# Substitutions in an antibody Fv modelled against an Actinomycetota cyclase

## The starting design

The starting design is an antibody Fv set against a cyclase from Actinomycetota, possibly a single domain of that protein. All structures and binding effects described here are model predictions, not experimental findings.

Target sequence: MSTLLAIRHNVADFSVWRVSYDRAATIRATHGCTADSVFRSAEYPNDVFVTHEFPSHAQASAFVADPQLHKLMEVAGVASAPRFEIFDRA

Starting design: VH: EVQLVQSGAEVKKPGESLKISCKGSGYTFTVFRLGWVRQMPGKGLEWMGIIYVGNSEIRYSPSFQGQVTISADKSISTAYLQWSSLKASDTAMYYCAREIIVSESFDFWGQGTLVTVSS VL: DIVMTQSPDSLAVSLGERATINCKSSQSLRYGSNIIYKLAWYQQKPGQPPKLLIYWASIKFSGVPDRFSGSGSGTDFTLTISSLQAEDVAVYYCQQGPNEIITFGQGTKVEIK

Predicted structure:
């Protein structure tokens, strides 16, 4: 059983944000993230869509609520409030 | 370490113009939004508007649209709130506050600028 | 145009006792899944600017004492001070902050009984 966390937000500068995103691998691993992917809108390349896989809904929820994640996103150049959605594998 | 330092108190007459400032330090000024909040004497907090310094996107509260101008000069890490013609009802404390885009909350606030408008 | 209504307008609580402040929004503050409600709480002491206490309804800002907690969902939110201290005498404000318009509640004054 696995859980998908979908994250959508704008970034000010993708190259700058990507460096911070890659550095956040430790926080993802701490919460048990097993896979991640980054997508850019074809029309608006600074509109990013990110997926993370977790073994459980509880782990995905704990990741979203982690203040360390929020601090990293603050300095990464996130340019809109992130939208988080959690889906369980059917 | 993070500081927002506002310009000093102002005593003005109705009809005069005014521009007050908020200088940020200890952080990357262009990564955050800066909001302006009014507090009339003995009253609560009122959001006036916000600027995303990195791209100069500005949003105003409907109550303040057309009443004030928000701007910034990122080369000196400074945001501004400006009136073209003050009214006595503009007498208030004015705060600038840094908004965390992720949470849409204000984590650091300036010390406030008291504006008094009277004859 | 989301209206934020706090209750009570003022509250007197004995030292060490629980203080509870309510905030009601005219519309749901849910953002995305049910784990995020865009509601913040601030403390303002006389002569000082506000300070952030809680964001996303329940997440404590860095450095905020453990006695402060936030809860609630949808339209109904609560700030709790589990054991009131003398330094907690202040006016408390809730704030909603969706991408468009930010509004504050009218404030709740907390005093020592």
């Amino acid at each position: 059983m696995s859980t998908l966390l979908a994250i959508r937000h704008n970034v000010a500068d993708f190259s700058v944000w990507r460096v911070s995103y890659d550095r956040a691998a430790t926080i993802r691993a701490t919460h048990g993230c097993t896979a991640d992917s980054v997508f850019r809108s074809a029309e608006y390349p600074n509109d990013v869509f990110v997926t993370h896989e977790f073994p459980s809904h509880a782990q995905a929820s704990a990741f979203v609520a982690d203040p360390q994640l929020h601090k990293l996103m603050e300095v990464a150049g996130v340019a809109s409030a992130p939208r988080f959605e959690i889906f369980d594998r059917a | 370490e993070v500081q927002l330092v506002q310009s000093g108190a102002e005593v003005k007459k109705p009809g005069e113009s005014l521009k007050i400032s908020c200088k940020g330090s200890g952080y990357t000024f262009t990564v955050f939004r800066l909001g302006w909040v009014r507090q009339m004497p003995g009253k609560g907090l009122e959001w006036m508007g916000i600027i995303y310094v990195g791209n100069s996107e500005i949003r105003y509260s409907p109550s303040f649209q057309g009443q004030v101008t928000i701007s910034a000069d990122k080369s000196i890490s400074t945001a501004y709130l400006q009136w073209s013609s003050l009214k006595a009802s503009d007498t208030a404390m004015y705060y600038c506050a840094r908004e965390i885009i992720v949470s849409e909350s204000f984590d650091f606030w300036g010390q406030g600028t008291l504006v008094t408008v009277s004859s | 145009d989301i209206v934020m209504t706090q209750s009570p307008d003022s509250l007197a609580v004995s030292l060490g006792e629980r203080a509870t402040i309510n905030c009601k929004s005219s519309q749901s503050l849910r953002y995305g899944s049910n784990i995020i409600y865009k509601l913040a709480w601030y403390q303002q002491k006389p002569g000082q600017p506000p300070k952030l206490l809680i964001y996303w309804a329940s997440i404590k800002f860095s450095g905020v004492p453990d006695r402060f907690s936030g809860s609630g969902s949808g339209t109904d939110f609560t700030l709790t001070i589990s054991s009131l201290q003398a330094e907690d005498v202040a006016v408390y404000y809730c704030q909603q902050g969706p991408n468009e318009i930010i509004t504050f509640g009218q404030g709740t004054k907390v005093e020592i009984k």

Numbering is sequential along each chain. Binder residues are labelled heavy or light, and all others belong to the target.

Heavy Ile100, Ile101, Val102 and Glu104, in CDR-H3, lie across the helix bearing His70, Met73 and Glu74 and the following loop, Ala79 to Pro82. Heavy Phe32 also touches Glu74, and heavy Tyr52 touches Ala79. CDR-L1 runs beside the strand from Arg83 to Ile86, with light Ser33 pairing backbone to backbone with Phe84. Light Tyr55 and Trp56 meet His70, and light Ile59 rests on Ala65.

## Round 1: heavy Y52G and light W56F

Together, heavy Y52G and light W56F appear to compromise predicted binding severely. The variant cannot be placed reliably. Glycine removes the ring that covered Ala79, and phenylalanine offers His70 and Phe84 less surface than tryptophan, so either could be responsible. The starting design remains the current lead.

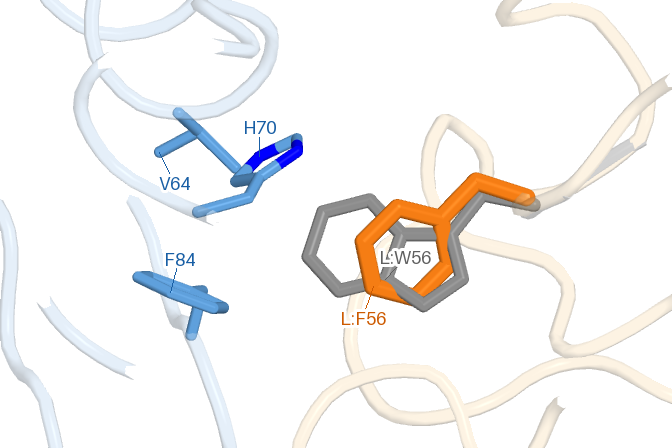
Light W56F laid onto the earlier pose near Val64, His70 and Phe84, with the old side chain gray, the new one orange and target residues blue. Throughout, dashed lines are the polar contacts of just the one model drawn; only those that persist from model to model count as bonds in the text.

## Round 2: light I59L

With light I59L, predicted binding moves downward. Leucine touches Ala65 in CDR-L2 just as isoleucine does, while heavy Ile101 loses Ala79. The local contacts do not explain the decline, and the substitution is dropped.

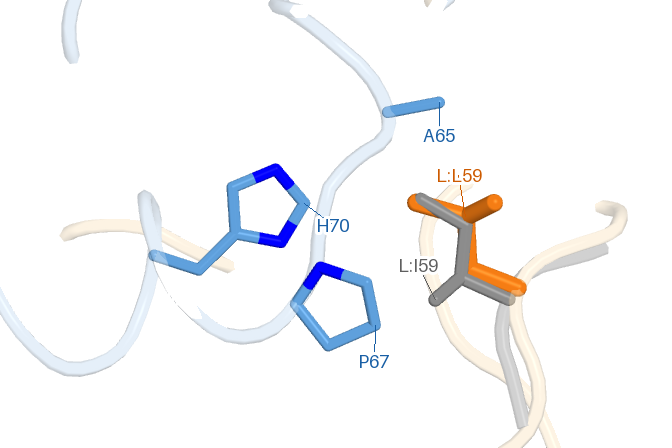
Light I59L with Ala65, Pro67 and His70.

## Round 3: heavy V102W

According to the prediction, heavy V102W binds better than the current lead, and it is carried forward. Valine sat against His70, Met73, Glu74 and Pro82. Tryptophan instead lies along the loop from Val78 to Pro82 and hydrogen-bonds to the Val78 backbone. A broad ring with a hydrogen-bond donor plausibly suits this stretch of mostly small residues. Heavy Ile101 moves from the loop to His70, and light Ser33 gains a hydrogen bond to Glu85.

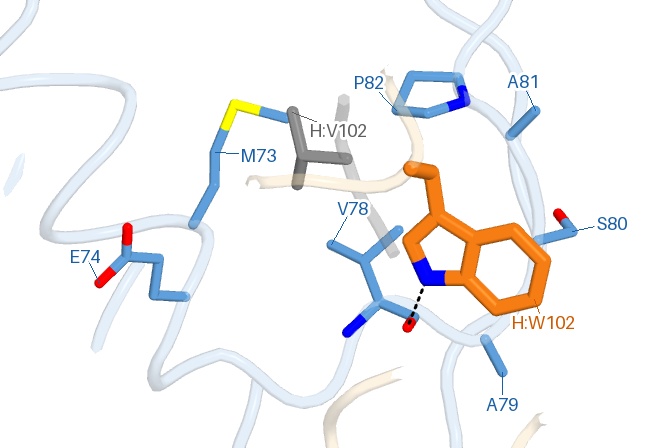
Heavy V102W with Met73, Glu74 and Val78 through Pro82.

## Round 4: light Y31R and I35T

Under light Y31R and I35T, interaction is expected to be strongly disfavoured, and both are discarded. No dependable pose emerges. In the current lead, light Tyr31 contacts Pro82, and light Ile35 lies against Ser61, Val64 and Ile86. Arginine may be repelled by nearby Arg83, and threonine may be too polar for the largely aliphatic patch.

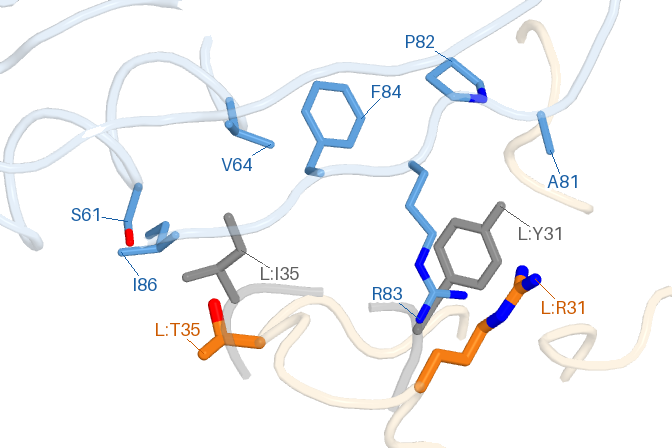
Light Y31R and I35T laid onto the earlier pose near Ser61, Val64, Pro82, Arg83 and Ile86.

## Round 5: heavy Y52T

Heavy Y52T appears to weaken modelled binding. Tyrosine reaches from CDR-H2 to Ala79, whereas threonine makes no lasting contact, probably because it is too short. Tyrosine stays.

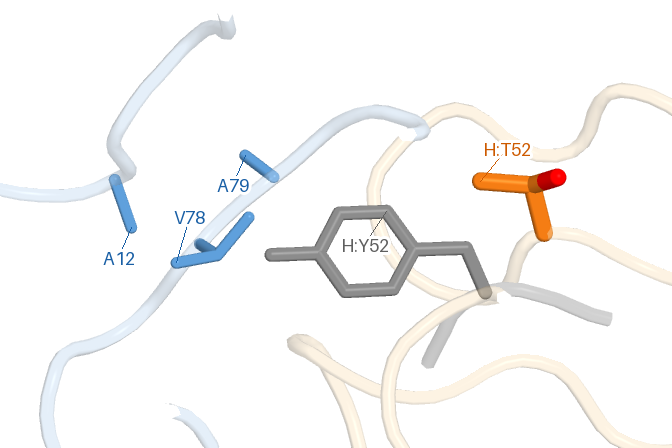
Heavy Y52T with Ala12, Val78 and Ala79.

## Round 6: light G32N and S33R

With light G32N and S33R, predicted binding falls steeply, so neither is kept. The variant's placement is uncertain. Light Gly32 only grazes the strand, but light Ser33 hydrogen-bonds to Phe84, Glu85 and Ile86, largely through backbone atoms. Bulkier residues may disrupt this close approach, even though arginine could in principle pair with Glu85.

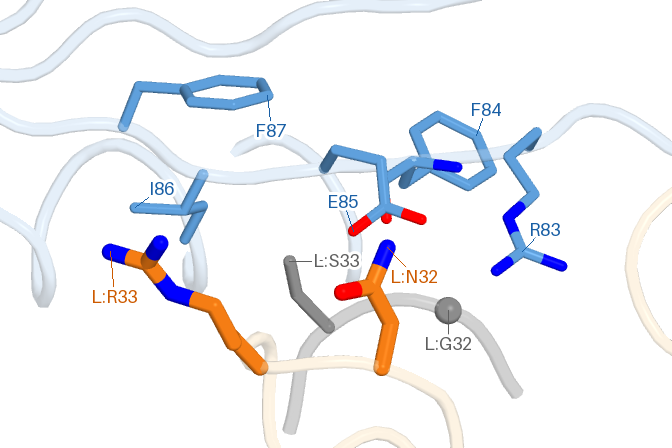
Light G32N and S33R laid onto the earlier pose beside Arg83 through Phe87.

## Round 7: heavy G54Y and I100N

The heavy G54Y and I100N variant is predicted to bind better and becomes the current lead. Where glycine had no stable contact, tyrosine rests on Ala12 and hydrogen-bonds to its backbone. Where isoleucine only brushed Glu74, asparagine forms a hydrogen bond, as suits an amide facing a carboxylate.

The pose also shifts. Heavy Ile101 returns to Ala79 and Ser80, and heavy Trp102 reaches Leu69 while giving up its bond to Val78. The gain cannot be assigned to either substitution alone.

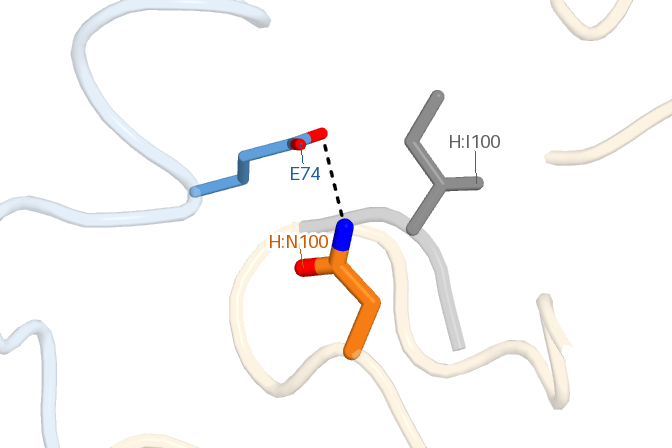
Heavy I100N with Glu74.

## Round 8: light Y31E and I59L

Under light Y31E and I59L, interaction is expected to be favoured, and both are carried forward. Light position 31 keeps its backbone hydrogen bond to Arg83, and light position 59 still touches Ala65. Heavy Arg33 gains a hydrogen bond to the Ala79 backbone, while light Lys38 loses its bond to Pro82.

Glutamate may complement the charge of Arg83, although no salt bridge appears. Light I59L alone was unfavourable in round 2, but that was a different background and does not settle its role here.

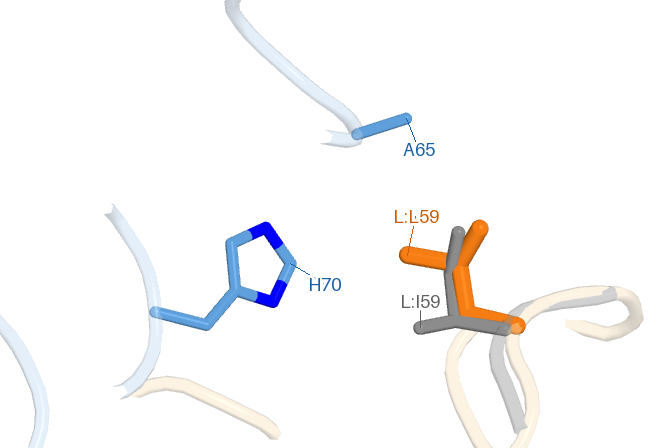
Light I59L with Ala65 and His70.

## Round 9: light N34A and I35V

Light N34A and I35V appear to reduce predicted binding sharply and are set aside. Light Asn34 lay against Arg83 and hydrogen-bonded to the Phe84 backbone; alanine only rests against Phe84, Glu85 and Ile86. Light Ile35 covered Val64, Phe84 and Ile86 and paired with the Phe84 backbone; valine loses steady contact. CDR-L1 seems to slip along the strand, and a new salt bridge from heavy Arg98 to Glu74 evidently does not compensate.

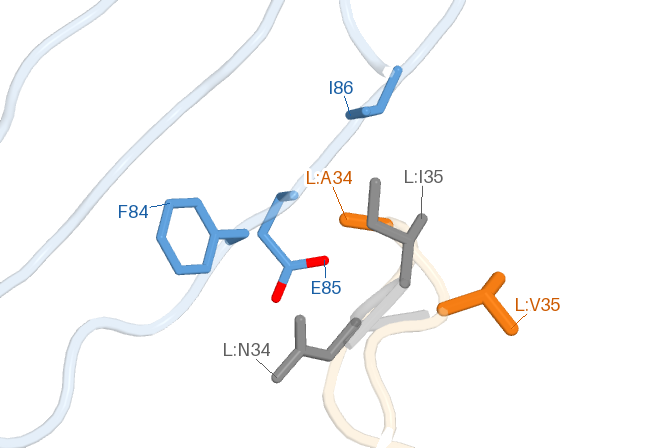
Light N34A and I35V beside Phe84, Glu85 and Ile86, with the old binder laid onto the new pose.

## Round 10: heavy I101M and light S33G

With heavy I101M and light S33G, computed binding drops markedly, and the current lead stands. Methionine preserves the contacts with Val78, Ala79 and Ser80. Glycine, lacking the serine hydroxyl, loses the hydrogen bond to Glu85 and only skims the strand. Heavy Arg33 and Tyr52 also leave Ala79, so the cost may be spread over both chains.

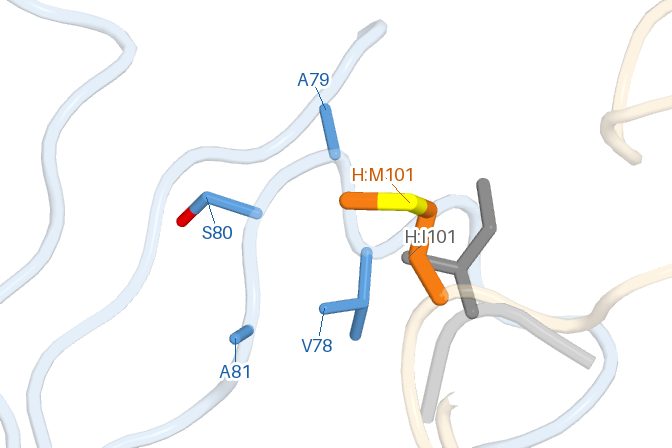
Heavy I101M with Val78 through Ala81.

## Round 11: heavy I101M and light P98L

The heavy I101M and light P98L variant is predicted to bind far worse and is not retained. Methionine touches Ala79 and Ser80 but now misses Val78. Neither residue at light position 98, in CDR-L3, holds a target contact. The hydrogen bonds from heavy Arg33 and Asn100 disappear. Both methionine variants fare poorly, suggesting a preference for the stiffer, branched isoleucine, though neither isolates it.

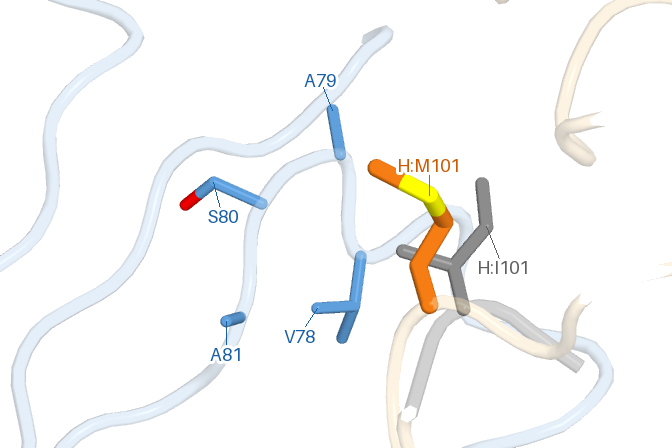
Heavy I101M beside Val78, Ala79, Ser80 and Ala81.

## Round 12: heavy Y52D and Y54W

Under heavy Y52D and Y54W, interaction is expected to be heavily disfavoured, and both tyrosines stay. The model finds no trustworthy pose. Aspartate puts a short, charged group where a ring covered Ala79, and tryptophan may be too bulky beside Ala12.

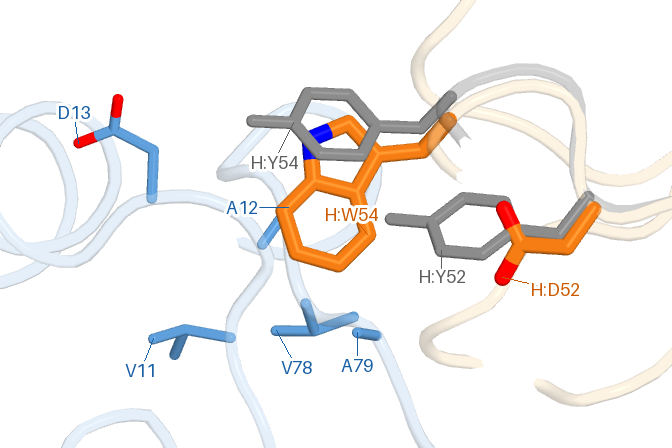
Heavy Y52D and Y54W laid onto the earlier pose near Ala12, Asp13, Val78 and Ala79.

## Round 13: light I35P and I36L

Light I35P and I36L appear to impair modelled binding greatly and are dropped. Proline keeps Ile86 but loses Val64 and Phe84, including the backbone pairing, possibly because it has no amide hydrogen to donate. Leucine touches Val64 in place of Phe84. As in round 9, heavy Arg98 gains a salt bridge to Glu74 without rescuing the variant.

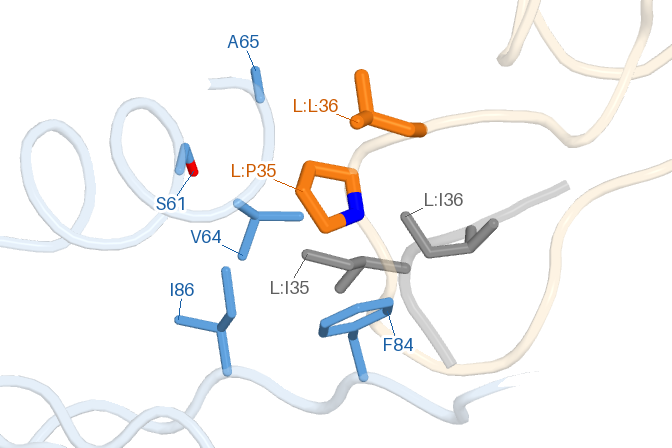
Light I35P and I36L with Ser61, Val64, Ala65, Phe84 and Ile86.

## Round 14: heavy R33W

With heavy R33W, predicted binding declines steeply, and arginine is retained. The variant has no well-defined pose. Arginine's long, flexible side chain donates a hydrogen bond to the Ala79 backbone from CDR-H1. A rigid indole probably cannot reproduce that geometry and may crowd the loop.

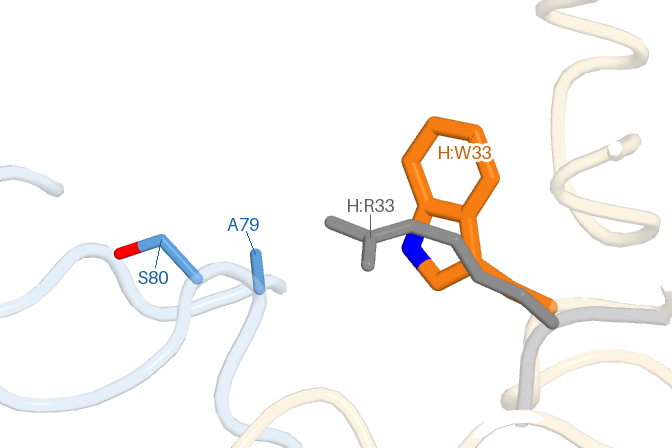
Heavy R33W laid onto the earlier pose near Ala79 and Ser80.

## Round 15: heavy F32V and light E31M

The heavy F32V and light E31M variant is predicted to bind much worse than the current lead and is discarded. Valine falls short of Glu74, which phenylalanine touched. Methionine keeps the backbone bond to Arg83 but removes the negative charge. Heavy Val31 loses Val75, and heavy Arg33 and Tyr52 lose Ala79, suggesting a wider loosening of the heavy chain's hold.

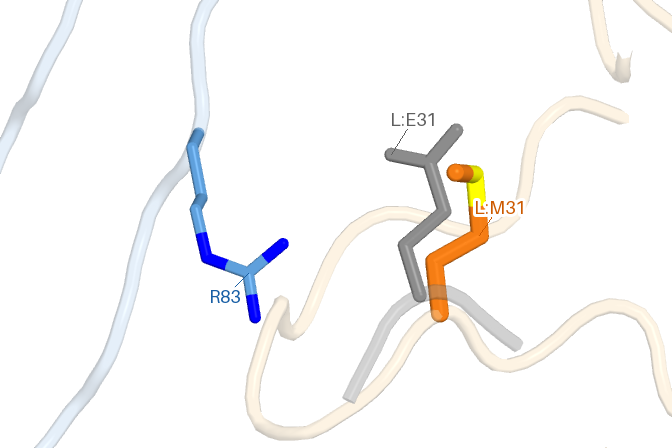
Light E31M with Arg83.

## Round 16: heavy V31I and Y52F

Under heavy V31I and Y52F, interaction is expected to be disfavoured, so neither is adopted. Isoleucine keeps valine's contact with Val75, but phenylalanine only grazes Ala79. Heavy Arg33 loses its bond to Ala79, and heavy Tyr54 leaves Ala12. The missing hydroxyl may have helped seat these loops, although it showed no hydrogen bond to the target.

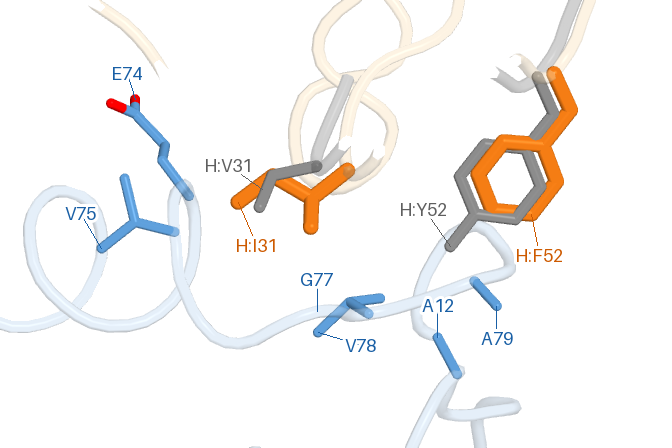
Heavy V31I and Y52F with Ala12, Glu74, Val75, Val78 and Ala79.

## Round 17: heavy Y52F and light L59P

Heavy Y52F and light L59P appear to lower predicted binding substantially, leaving the current lead in place. Phenylalanine makes no sustained contact, and proline gives up Ala65 for a glancing approach to His70. Heavy Arg33 and Tyr54 lose the same contacts as in round 16, which implicates the shared Y52F. The larger decline may reflect proline distorting CDR-L2.

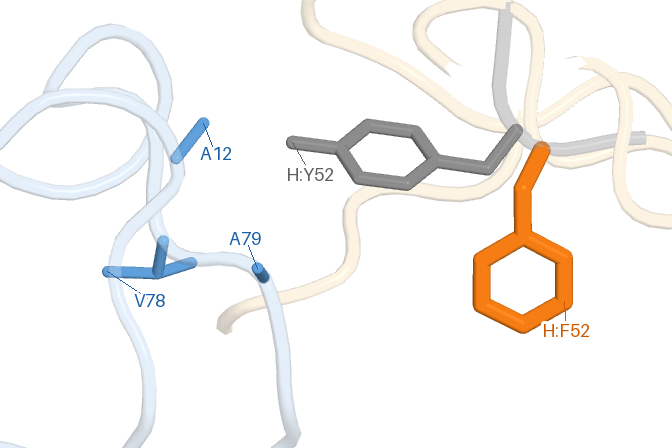
Heavy Y52F with Ala12, Val78 and Ala79.

## The final design

The best design is the round 8 variant, carrying heavy G54Y, I100N and V102W with light Y31E and I59L. It is predicted to bind far better than the starting design, and its interface is modelled with confidence.

Final design: VH: EVQLVQSGAEVKKPGESLKISCKGSGYTFTVFRLGWVRQMPGKGLEWMGIIYVYNSEIRYSPSFQGQVTISADKSISTAYLQWSSLKASDTAMYYCARENIWSESFDFWGQGTLVTVSS VL: DIVMTQSPDSLAVSLGERATINCKSSQSLREGSNIIYKLAWYQQKPGQPPKLLIYWASLKFSGVPDRFSGSGSGTDFTLTISSLQAEDVAVYYCQQGPNEIITFGQGTKVEIK

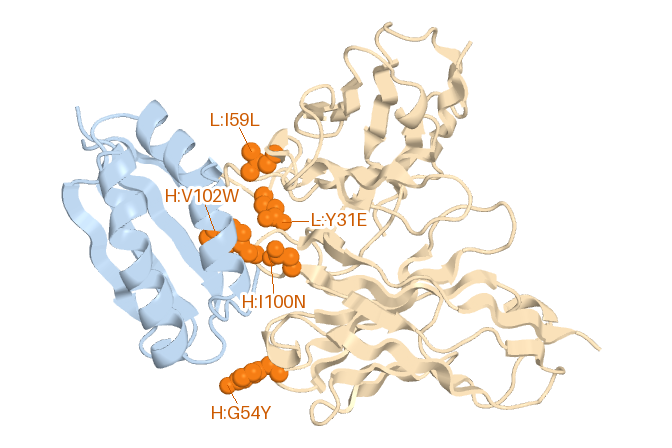
The whole final complex, with the target pale blue, the binder pale orange and side chains that differ from the start as orange spheres.

## What the target wants from a binder

The predictions favour a large aromatic at heavy position 102, where tryptophan finally spans Leu69, His70, Met73, Val78, Pro82 and Phe84. Around Ala79 they favour heavy Arg33 as a hydrogen-bond donor, with heavy Tyr52 and Ile101 for packing. Heavy Tyr54 at Ala12 and heavy Asn100 at Glu74 are favoured as a pair. Heavy Asp107 remains close to Glu74, a possible repulsion that is untested.

Along the strand, the predictions favour small light Gly32 and Ser33, a hydrogen-bonding light Asn34, and hydrophobic light Ile35 and Ile36, with the backbone of light Ile35 free to pair with Phe84. Light Glu31 appears compatible with Arg83, and the aromatic light Tyr55 and Trp56 cover His70.

The clearest substitutions to avoid, each tested alone, are tryptophan at heavy position 33 and threonine at heavy position 52. Paired substitutions also argue, less directly, against bulk at light positions 32 and 33, smaller residues at light position 35, proline at light positions 35 and 59, and methionine at heavy position 101.